Q: The target is a bacterial protein-N(pi)-phosphohistidine--D-fructose phosphotransferase, or possibly one domain of it: MKIVAVTACPTGIAHTYMAADVLTKTAHQLGIQIQVETQGAMGIENLLTPQDIARADIVLIASDIEVEQRGRFTGSKIHCVTIEEVLINPTAVIQRCQEL

The starting design is a minibinder of 93 residues: GRHVIDVILDVEARVRRNGRRERVFVRVELRAEPDPDDPSKFRVSQRIVLRSEDGTVLLEISETFLSRIDEDMLRRLAARLARSMIKKAPELQ

The predicted pose of the binder on its target:
Amino acid sequence: MKIVAVTACPTGIAHTYMAADVLTKTAHQLGIQIQVETQGAMGIENLLTPQDIARADIVLIASDIEVEQRGRFTGSKIHCVTIEEVLINPTAVIQRCQEL
Amino acid sequence: GRHVIDVILDVEARVRRNGRRERVFVRVELRAEPDPDDPSKFRVSQRIVLRSEDGTVLLEISETFLSRIDEDMLRRLAARLARSMIKKAPELQ
Repeated sequence: MKIVAVTACPTGIAHTYMAADVLTKTAHQLGIQIQVETQGAMGIENLLTPQDIARADIVLIASDIEVEQRGRFTGSKIHCVTIEEVLINPTAVIQRCQEL
Repeated sequence: GRHVIDVILDVEARVRRNGRRERVFVRVELRAEPDPDDPSKFRVSQRIVLRSEDGTVLLEISETFLSRIDEDMLRRLAARLARSMIKKAPELQ
């Protein structure tokens, strides 16, 4: 299974990067491929390409705000969660992605 | 039994700003204090300063937040913040 994810939060600083780190580490522990784009105060990093999105089984939007360029995900299977949900229980977030 | 965790990371890098190569310096200070109300959480203070070679502050960011975090995650966060700050430097006046 391959997940592509986007993280963003209102300040765009610590929580955006913490969520990305937690998702990456947890997915790797579960043997799941993941790519995580961050949309932070310092700009978009690890921008998901159209190929990355097309190859993904699901798009995980882990954000407390509207993410930039959401139109890229039209037609994809999308799961939306808050940053807090990711930080509290990232395993459950990723397992939910597997169930959808 | 929980202790204060301090992470200080100093990084210098060469960047192109305003058509010139110059050195910039990033200091990331993270301090995590155990939260007295929830032993699973820390109160985290974050300060990040980007300076030019002559000492001018180009960007300074600080934040305080509550989170479940350990020392390894704090160190990875510090490194990530420093890299992101360096990438931002060419855009700053």

Where do the two meet?

A: Mostly along a target helix. The binder's Phe65, Ile69, Met73 and Leu77 gather around target Met18, while its Arg80, Leu81 and Ser84 meet target Tyr17. Binder Met85 and Lys88 rest on Met42 in a target loop, and binder Arg76 and Arg80 form salt bridges with target Asp21 and Glu45, respectively. These structures and the effects of every substitution are computed, not measured. Each candidate is compared with the parent, the best design so far.

Q: Is the M85L candidate predicted to bind worse than the starting design?

A: No, they're comparable. Leucine in the binder's helix covers target Met42 as methionine does, so either hydrophobic side chain seems to serve. Binder Glu63 gains a hydrogen bond to target Thr11 without evident benefit, and Met85 stays.

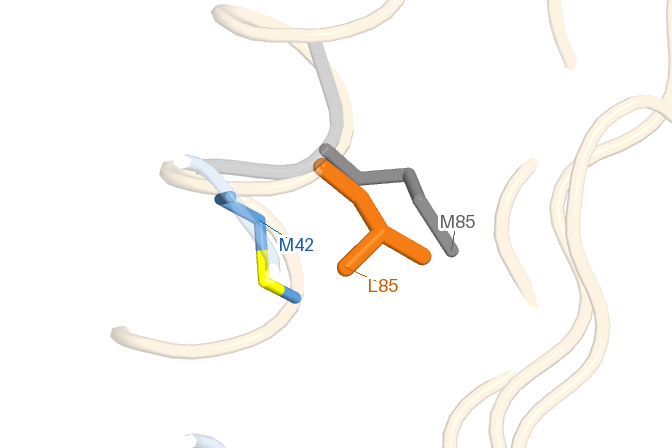
M85L beside target Met42, with the old side chain gray, the new one orange and the target's residues blue. Dashes in these pictures mark polar contacts in a single prediction; some don't hold up in repeat predictions, and the text doesn't count them.

Q: Does F65H improve or worsen predicted binding?

A: It worsens it. Phe65, on the binder's fourth strand, lies against target Ala14, His15 and Met18, whereas the histidine candidate cannot be placed reliably. A more polar ring probably suits this largely hydrophobic patch less well.

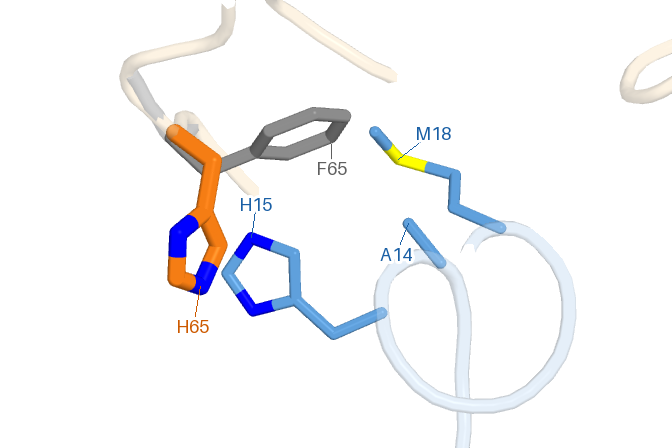
F65H laid onto the parent's pose, with target Ala14, His15 and Met18.

Q: Is the design expected to be a worse binder after I61H?

A: No, a far better one, and it becomes the parent. Both side chains touch target Ile13 from the fourth strand, and binder Arg76 now also rests against its salt-bridge partner, target Asp21. Such small differences don't explain so large a gain.

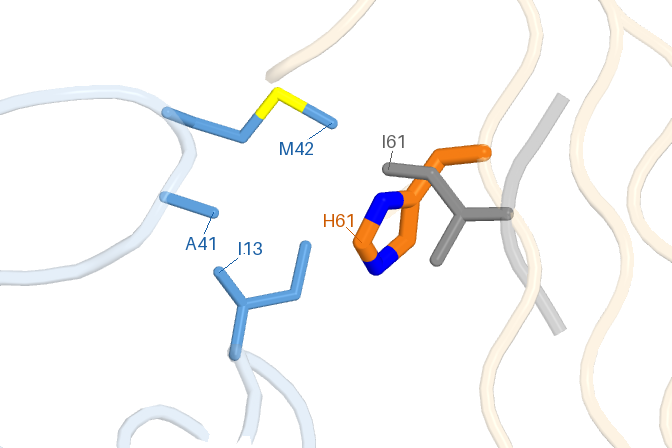
I61H with target Ile13, Ala41 and Met42.

Q: Is modelled binding better after L77E, or not?

A: No, it's far worse. From the binder's helix, Leu77 nestles among target Ala14, Tyr17 and Met18. With glutamate no dependable arrangement emerges, plausibly because burying a charge in that hydrophobic spot is costly.

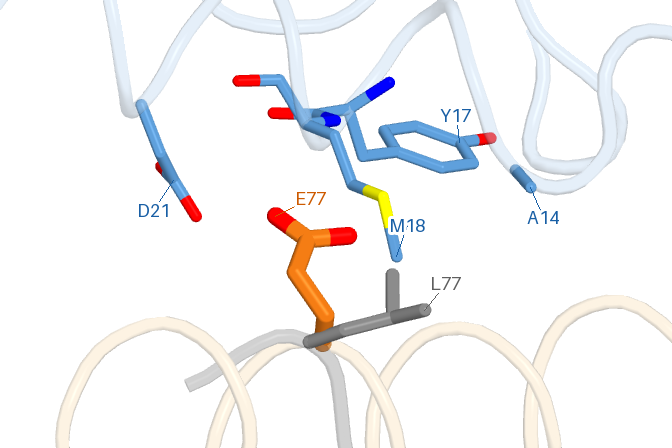
L77E with target Ala14, Tyr17, Met18 and Asp21.

Q: Is the I69M candidate predicted to bind worse than the parent?

A: Yes, far worse. Ile69 leans on target Met18 from a binder loop, and methionine leaves the binder's placement uncertain. Both are hydrophobic, so isoleucine's compact, branched shape may be what matters.

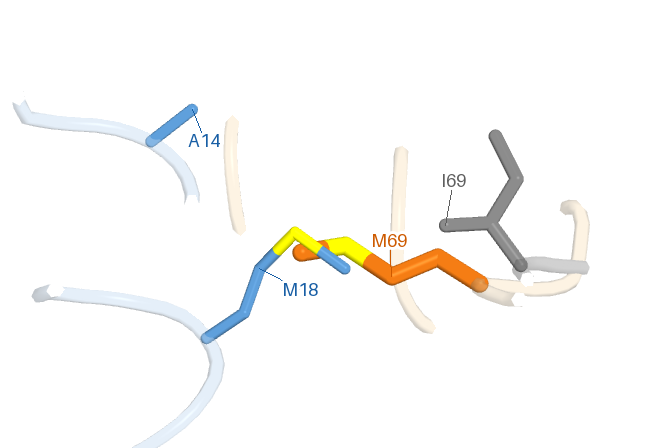
I69M laid onto the parent's pose, with target Ala14 and Met18.

Q: Can you tell me whether Q46M improves or worsens predicted binding?

A: It improves it, and joins I61H in the parent. Glutamine and methionine alike only graze target Ile13 and Ala14 from the third strand. A nonpolar side chain may suit those nonpolar neighbours better, though no new contact confirms that.

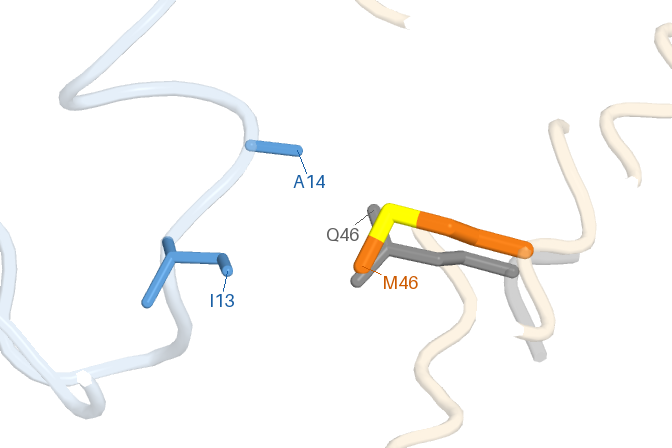
Q46M with target Ile13 and Ala14.

Q: After I48V, is this expected to be a worse binder than the parent?

A: No, a better one, so the parent now carries Q46M+I48V+I61H. Neither isoleucine nor the smaller valine keeps in contact with the target from this third-strand position, which leaves the gain unexplained.

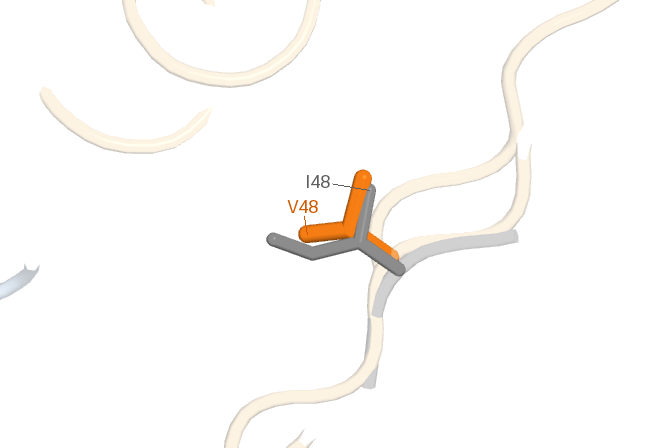
I48V, with no target residue near enough to draw.

Q: Is computed binding better after S45H?

A: Not better; about the same. This third-strand position has no lasting contact with the target as serine or histidine, and the parent keeps Ser45.

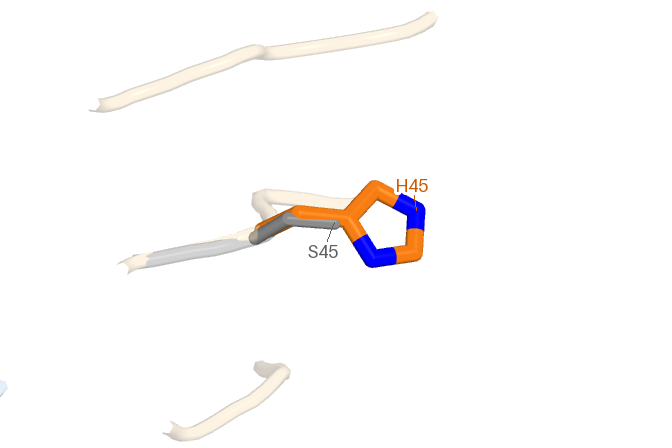
S45H, with no target residue close enough to show.

Q: Is the L81Y candidate predicted to bind worse than the parent?

A: Yes, worse. Leu81 in the binder's helix touches target Tyr17. Tyrosine keeps that contact, reaches target Ile13 and hydrogen-bonds to the backbone of target Ala14. However, binder Leu59, Leu77 and Ser84 lose their packing against target Met42, Ala14 and Tyr17, respectively. The larger ring seems to gain its contacts at its neighbours' expense.

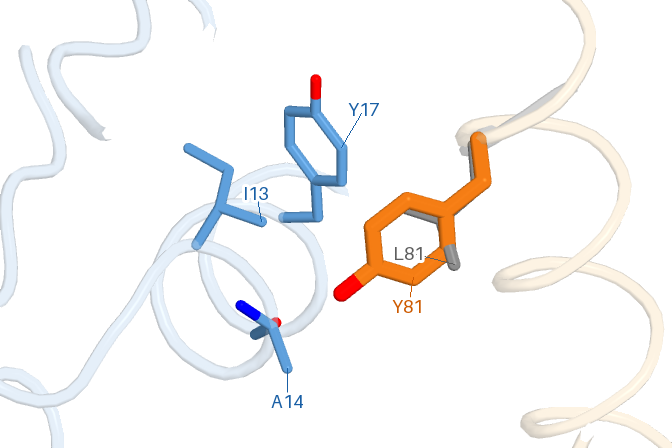
L81Y with target Ile13, Ala14 and Tyr17.

Q: Does F65I improve or worsen modelled binding?

A: Neither; it looks neutral, and Phe65 stays. Isoleucine still covers target Ala14 and His15, though it loses Met18. Taken with the histidine result, this suggests that hydrophobic bulk matters more here than a ring.

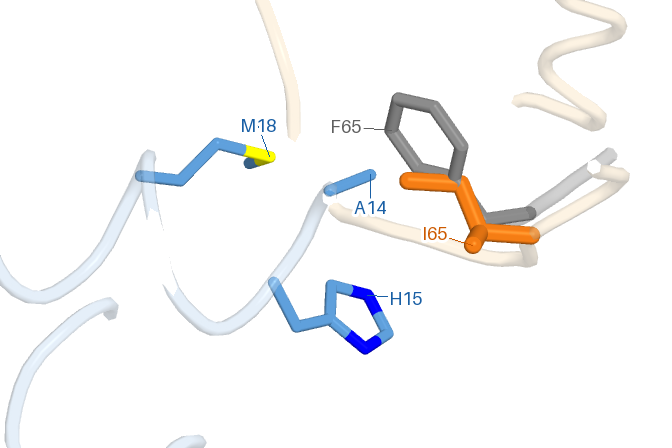
F65I with target Ala14, His15 and Met18.

Q: Is the design expected to be a worse binder after S84W?

A: Yes, far worse. Ser84 in the binder's helix sits against target Tyr17 and hydrogen-bonds to both it and target Glu45. The tryptophan candidate finds no convincing fit, probably because a bulky ring cannot stand in for that small hydroxyl.

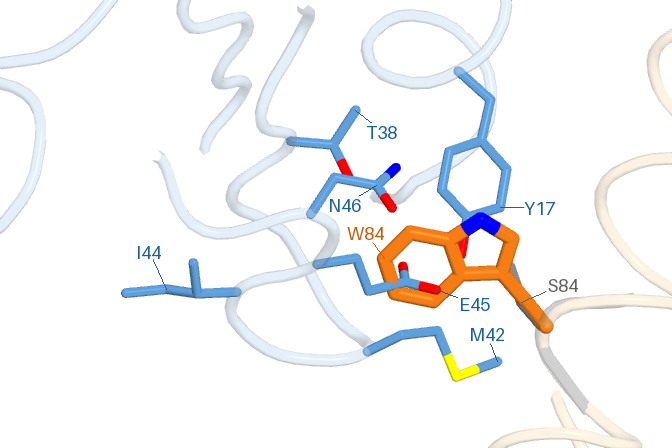
S84W laid onto the parent's pose, with target residues including Tyr17, Met42 and Glu45.

Q: Is predicted binding better after S67D, or not?

A: Not better; essentially unchanged. Ser67 on the fourth strand only brushes target His15 and Met18. Aspartate meets both more fully and hydrogen-bonds to His15, but binder Ile69 loses touch with Met18. The changes may cancel, and serine stays.

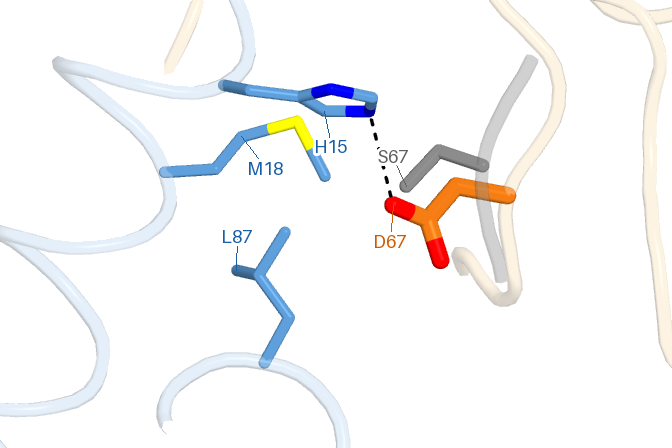
S67D with target His15, Met18 and Leu87.

Q: Is the S84K candidate predicted to bind worse than the parent?

A: Yes, far worse. Lysine lies along target Tyr17 and Met42 and forms a salt bridge with target Glu45, and binder Met46, Glu63 and Arg68 gain contacts too. But serine's hydrogen bond to Tyr17 goes, as do binder Arg76's salt bridge with target Asp21 and binder Leu59's contact with Met42. Making room for the long side chain may unsettle the wider interface.

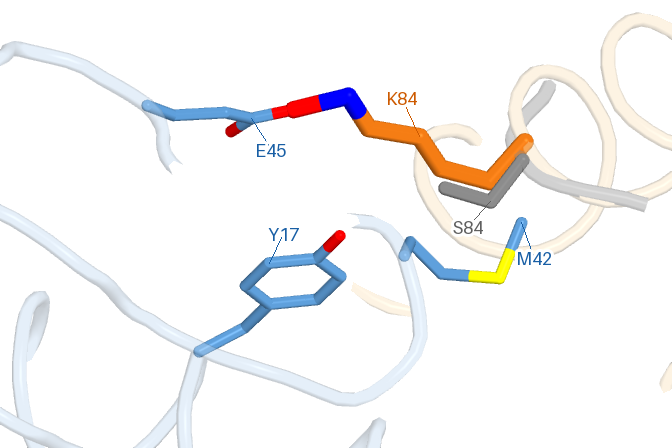
S84K with the parent laid onto the new pose, showing target Tyr17, Met42 and Glu45.

Q: Does F65S improve or worsen computed binding?

A: It worsens it greatly. Serine hardly reaches target Ala14 and His15 and misses Met18. Binder Glu63 picks up target Ile13, but binder Leu59 leaves target Met42, and binder Arg80 loses its salt bridge with target Glu45. This again suggests that position 65 needs hydrophobic bulk.

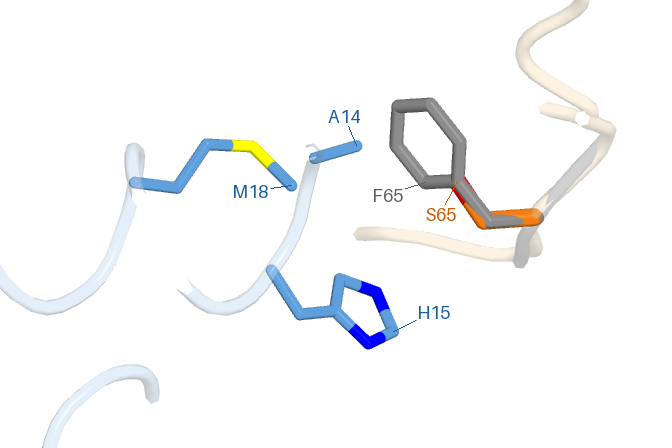
F65S with target Ala14, His15 and Met18.

Q: Is S67L expected to make this a worse binder than the parent?

A: Yes, far worse. Serine skims target His15 and Met18, while leucine leaves the complex poorly defined. Since aspartate is tolerated, the position may need a small or polar side chain.

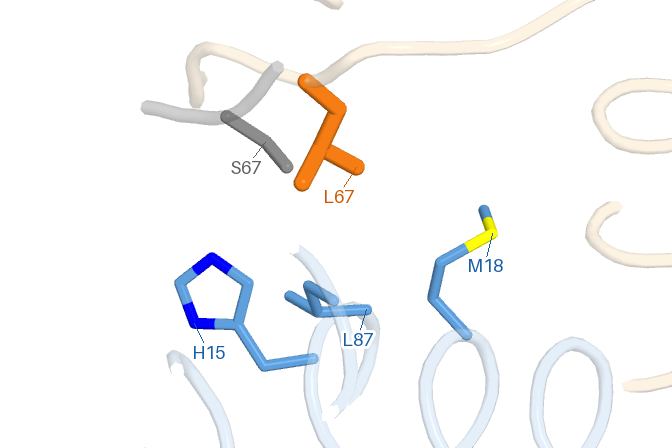
S67L with target His15, Met18 and Leu87.

Q: Is modelled binding better after K88I?

A: No, it's far worse. Lysine and isoleucine both rest on target Met42 from the binder's helix, so the contacts don't account for the drop.

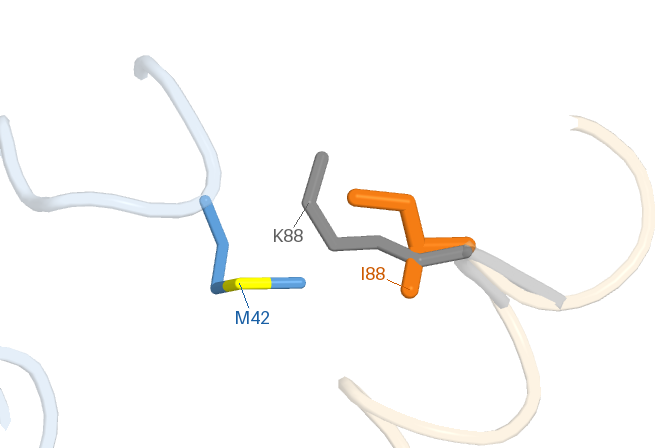
K88I with the parent laid onto the new pose, showing target Met42.

Q: Is the L77Y candidate predicted to bind worse than the parent?

A: Yes, far worse, and its position on the target is unclear. The space leucine fills among target Ala14, Tyr17 and Met18 is probably too tight for tyrosine.

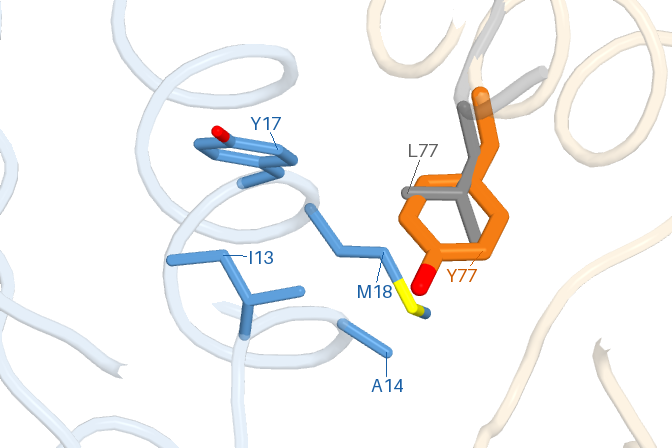
L77Y laid onto the parent's pose, with target Ile13, Ala14, Tyr17 and Met18.

Q: Can you tell me whether S84F improves or worsens predicted binding?

A: It worsens it sharply, leaving no trustworthy placement. Phenylalanine cannot make serine's hydrogen bonds to target Tyr17 and Glu45. Like tryptophan and lysine it is also much larger, which points to limited room.

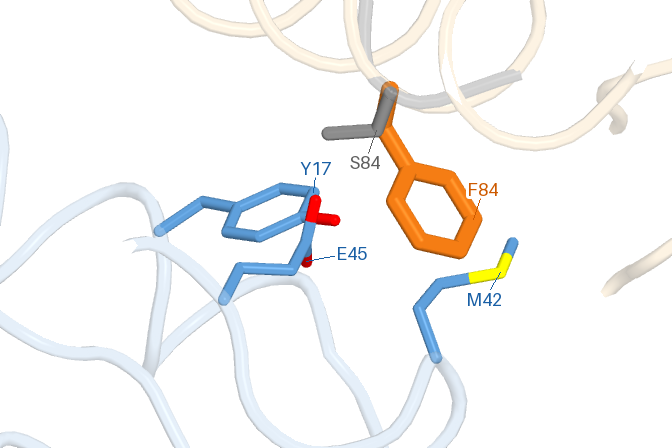
S84F laid onto the parent's pose, with target Tyr17, Met42 and Glu45.

Q: Is the design expected to be a worse binder after L77P?

A: Yes, far worse. Proline keeps target Met18 but loses Ala14 and Tyr17. Binder Lys41, Met46 and Glu63 gain contacts, while binder Leu59 parts from target Met42. Proline probably underfills leucine's space and may distort the helix.

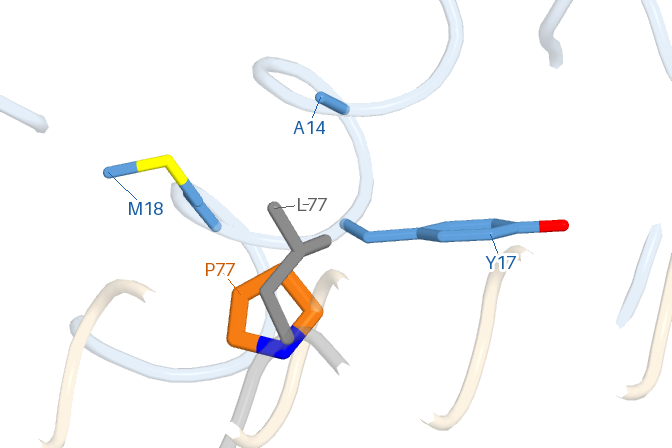
L77P with target Ala14, Tyr17 and Met18.

Q: Which design comes out best overall?

A: Q46M+I48V+I61H, which has a confidently modelled interface and is predicted to bind far better than the starting design: GRHVIDVILDVEARVRRNGRRERVFVRVELRAEPDPDDPSKFRVSMRVVLRSEDGTVLLEHSETFLSRIDEDMLRRLAARLARSMIKKAPELQ

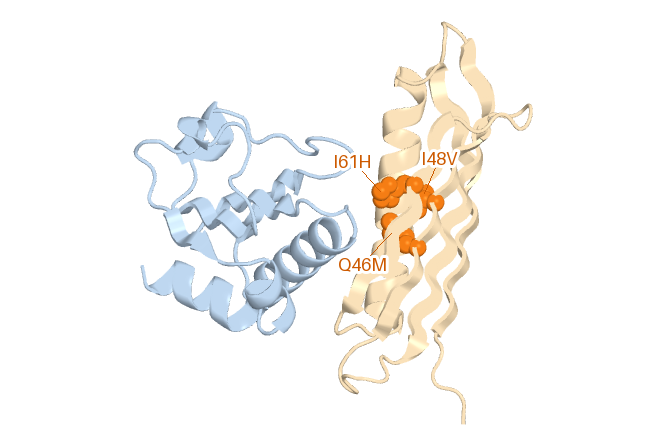
The whole final complex, with the target pale blue, the binder pale orange and the side chains of Q46M+I48V+I61H as orange spheres.

Q: What does this target want from a binder?

A: The predictions favor well-fitted hydrophobic side chains against target Ala14, Tyr17 and Met18. On the binder, that means leucine at 77 and 81, isoleucine at 69, and phenylalanine or isoleucine at 65. Target Met42 is covered by binder Leu59, Lys88 and Met85, where leucine does about as well in the starting design.

Polar contacts surround that patch. The binder's small Ser84 hydrogen-bonds to target Tyr17 and Glu45, and its Arg76 and Arg80 pair with target Asp21 and Glu45. Its Glu63 bonds to the backbone of target Ile13 and Ala14, and its Leu66 backbone to target His15. Of these, only position 84 is tested by substitution.

The predicted gains come from positions with little or no target contact: histidine at 61 above all, then methionine at 46 and valine at 48, for reasons the contacts leave largely open. The predictions disfavor large side chains at 84, histidine or serine at 65, and glutamate, tyrosine or proline at 77, along with S67L, I69M, L81Y and K88I. They favor preserving the existing fit over adding a hydrogen bond or salt bridge that costs contacts elsewhere.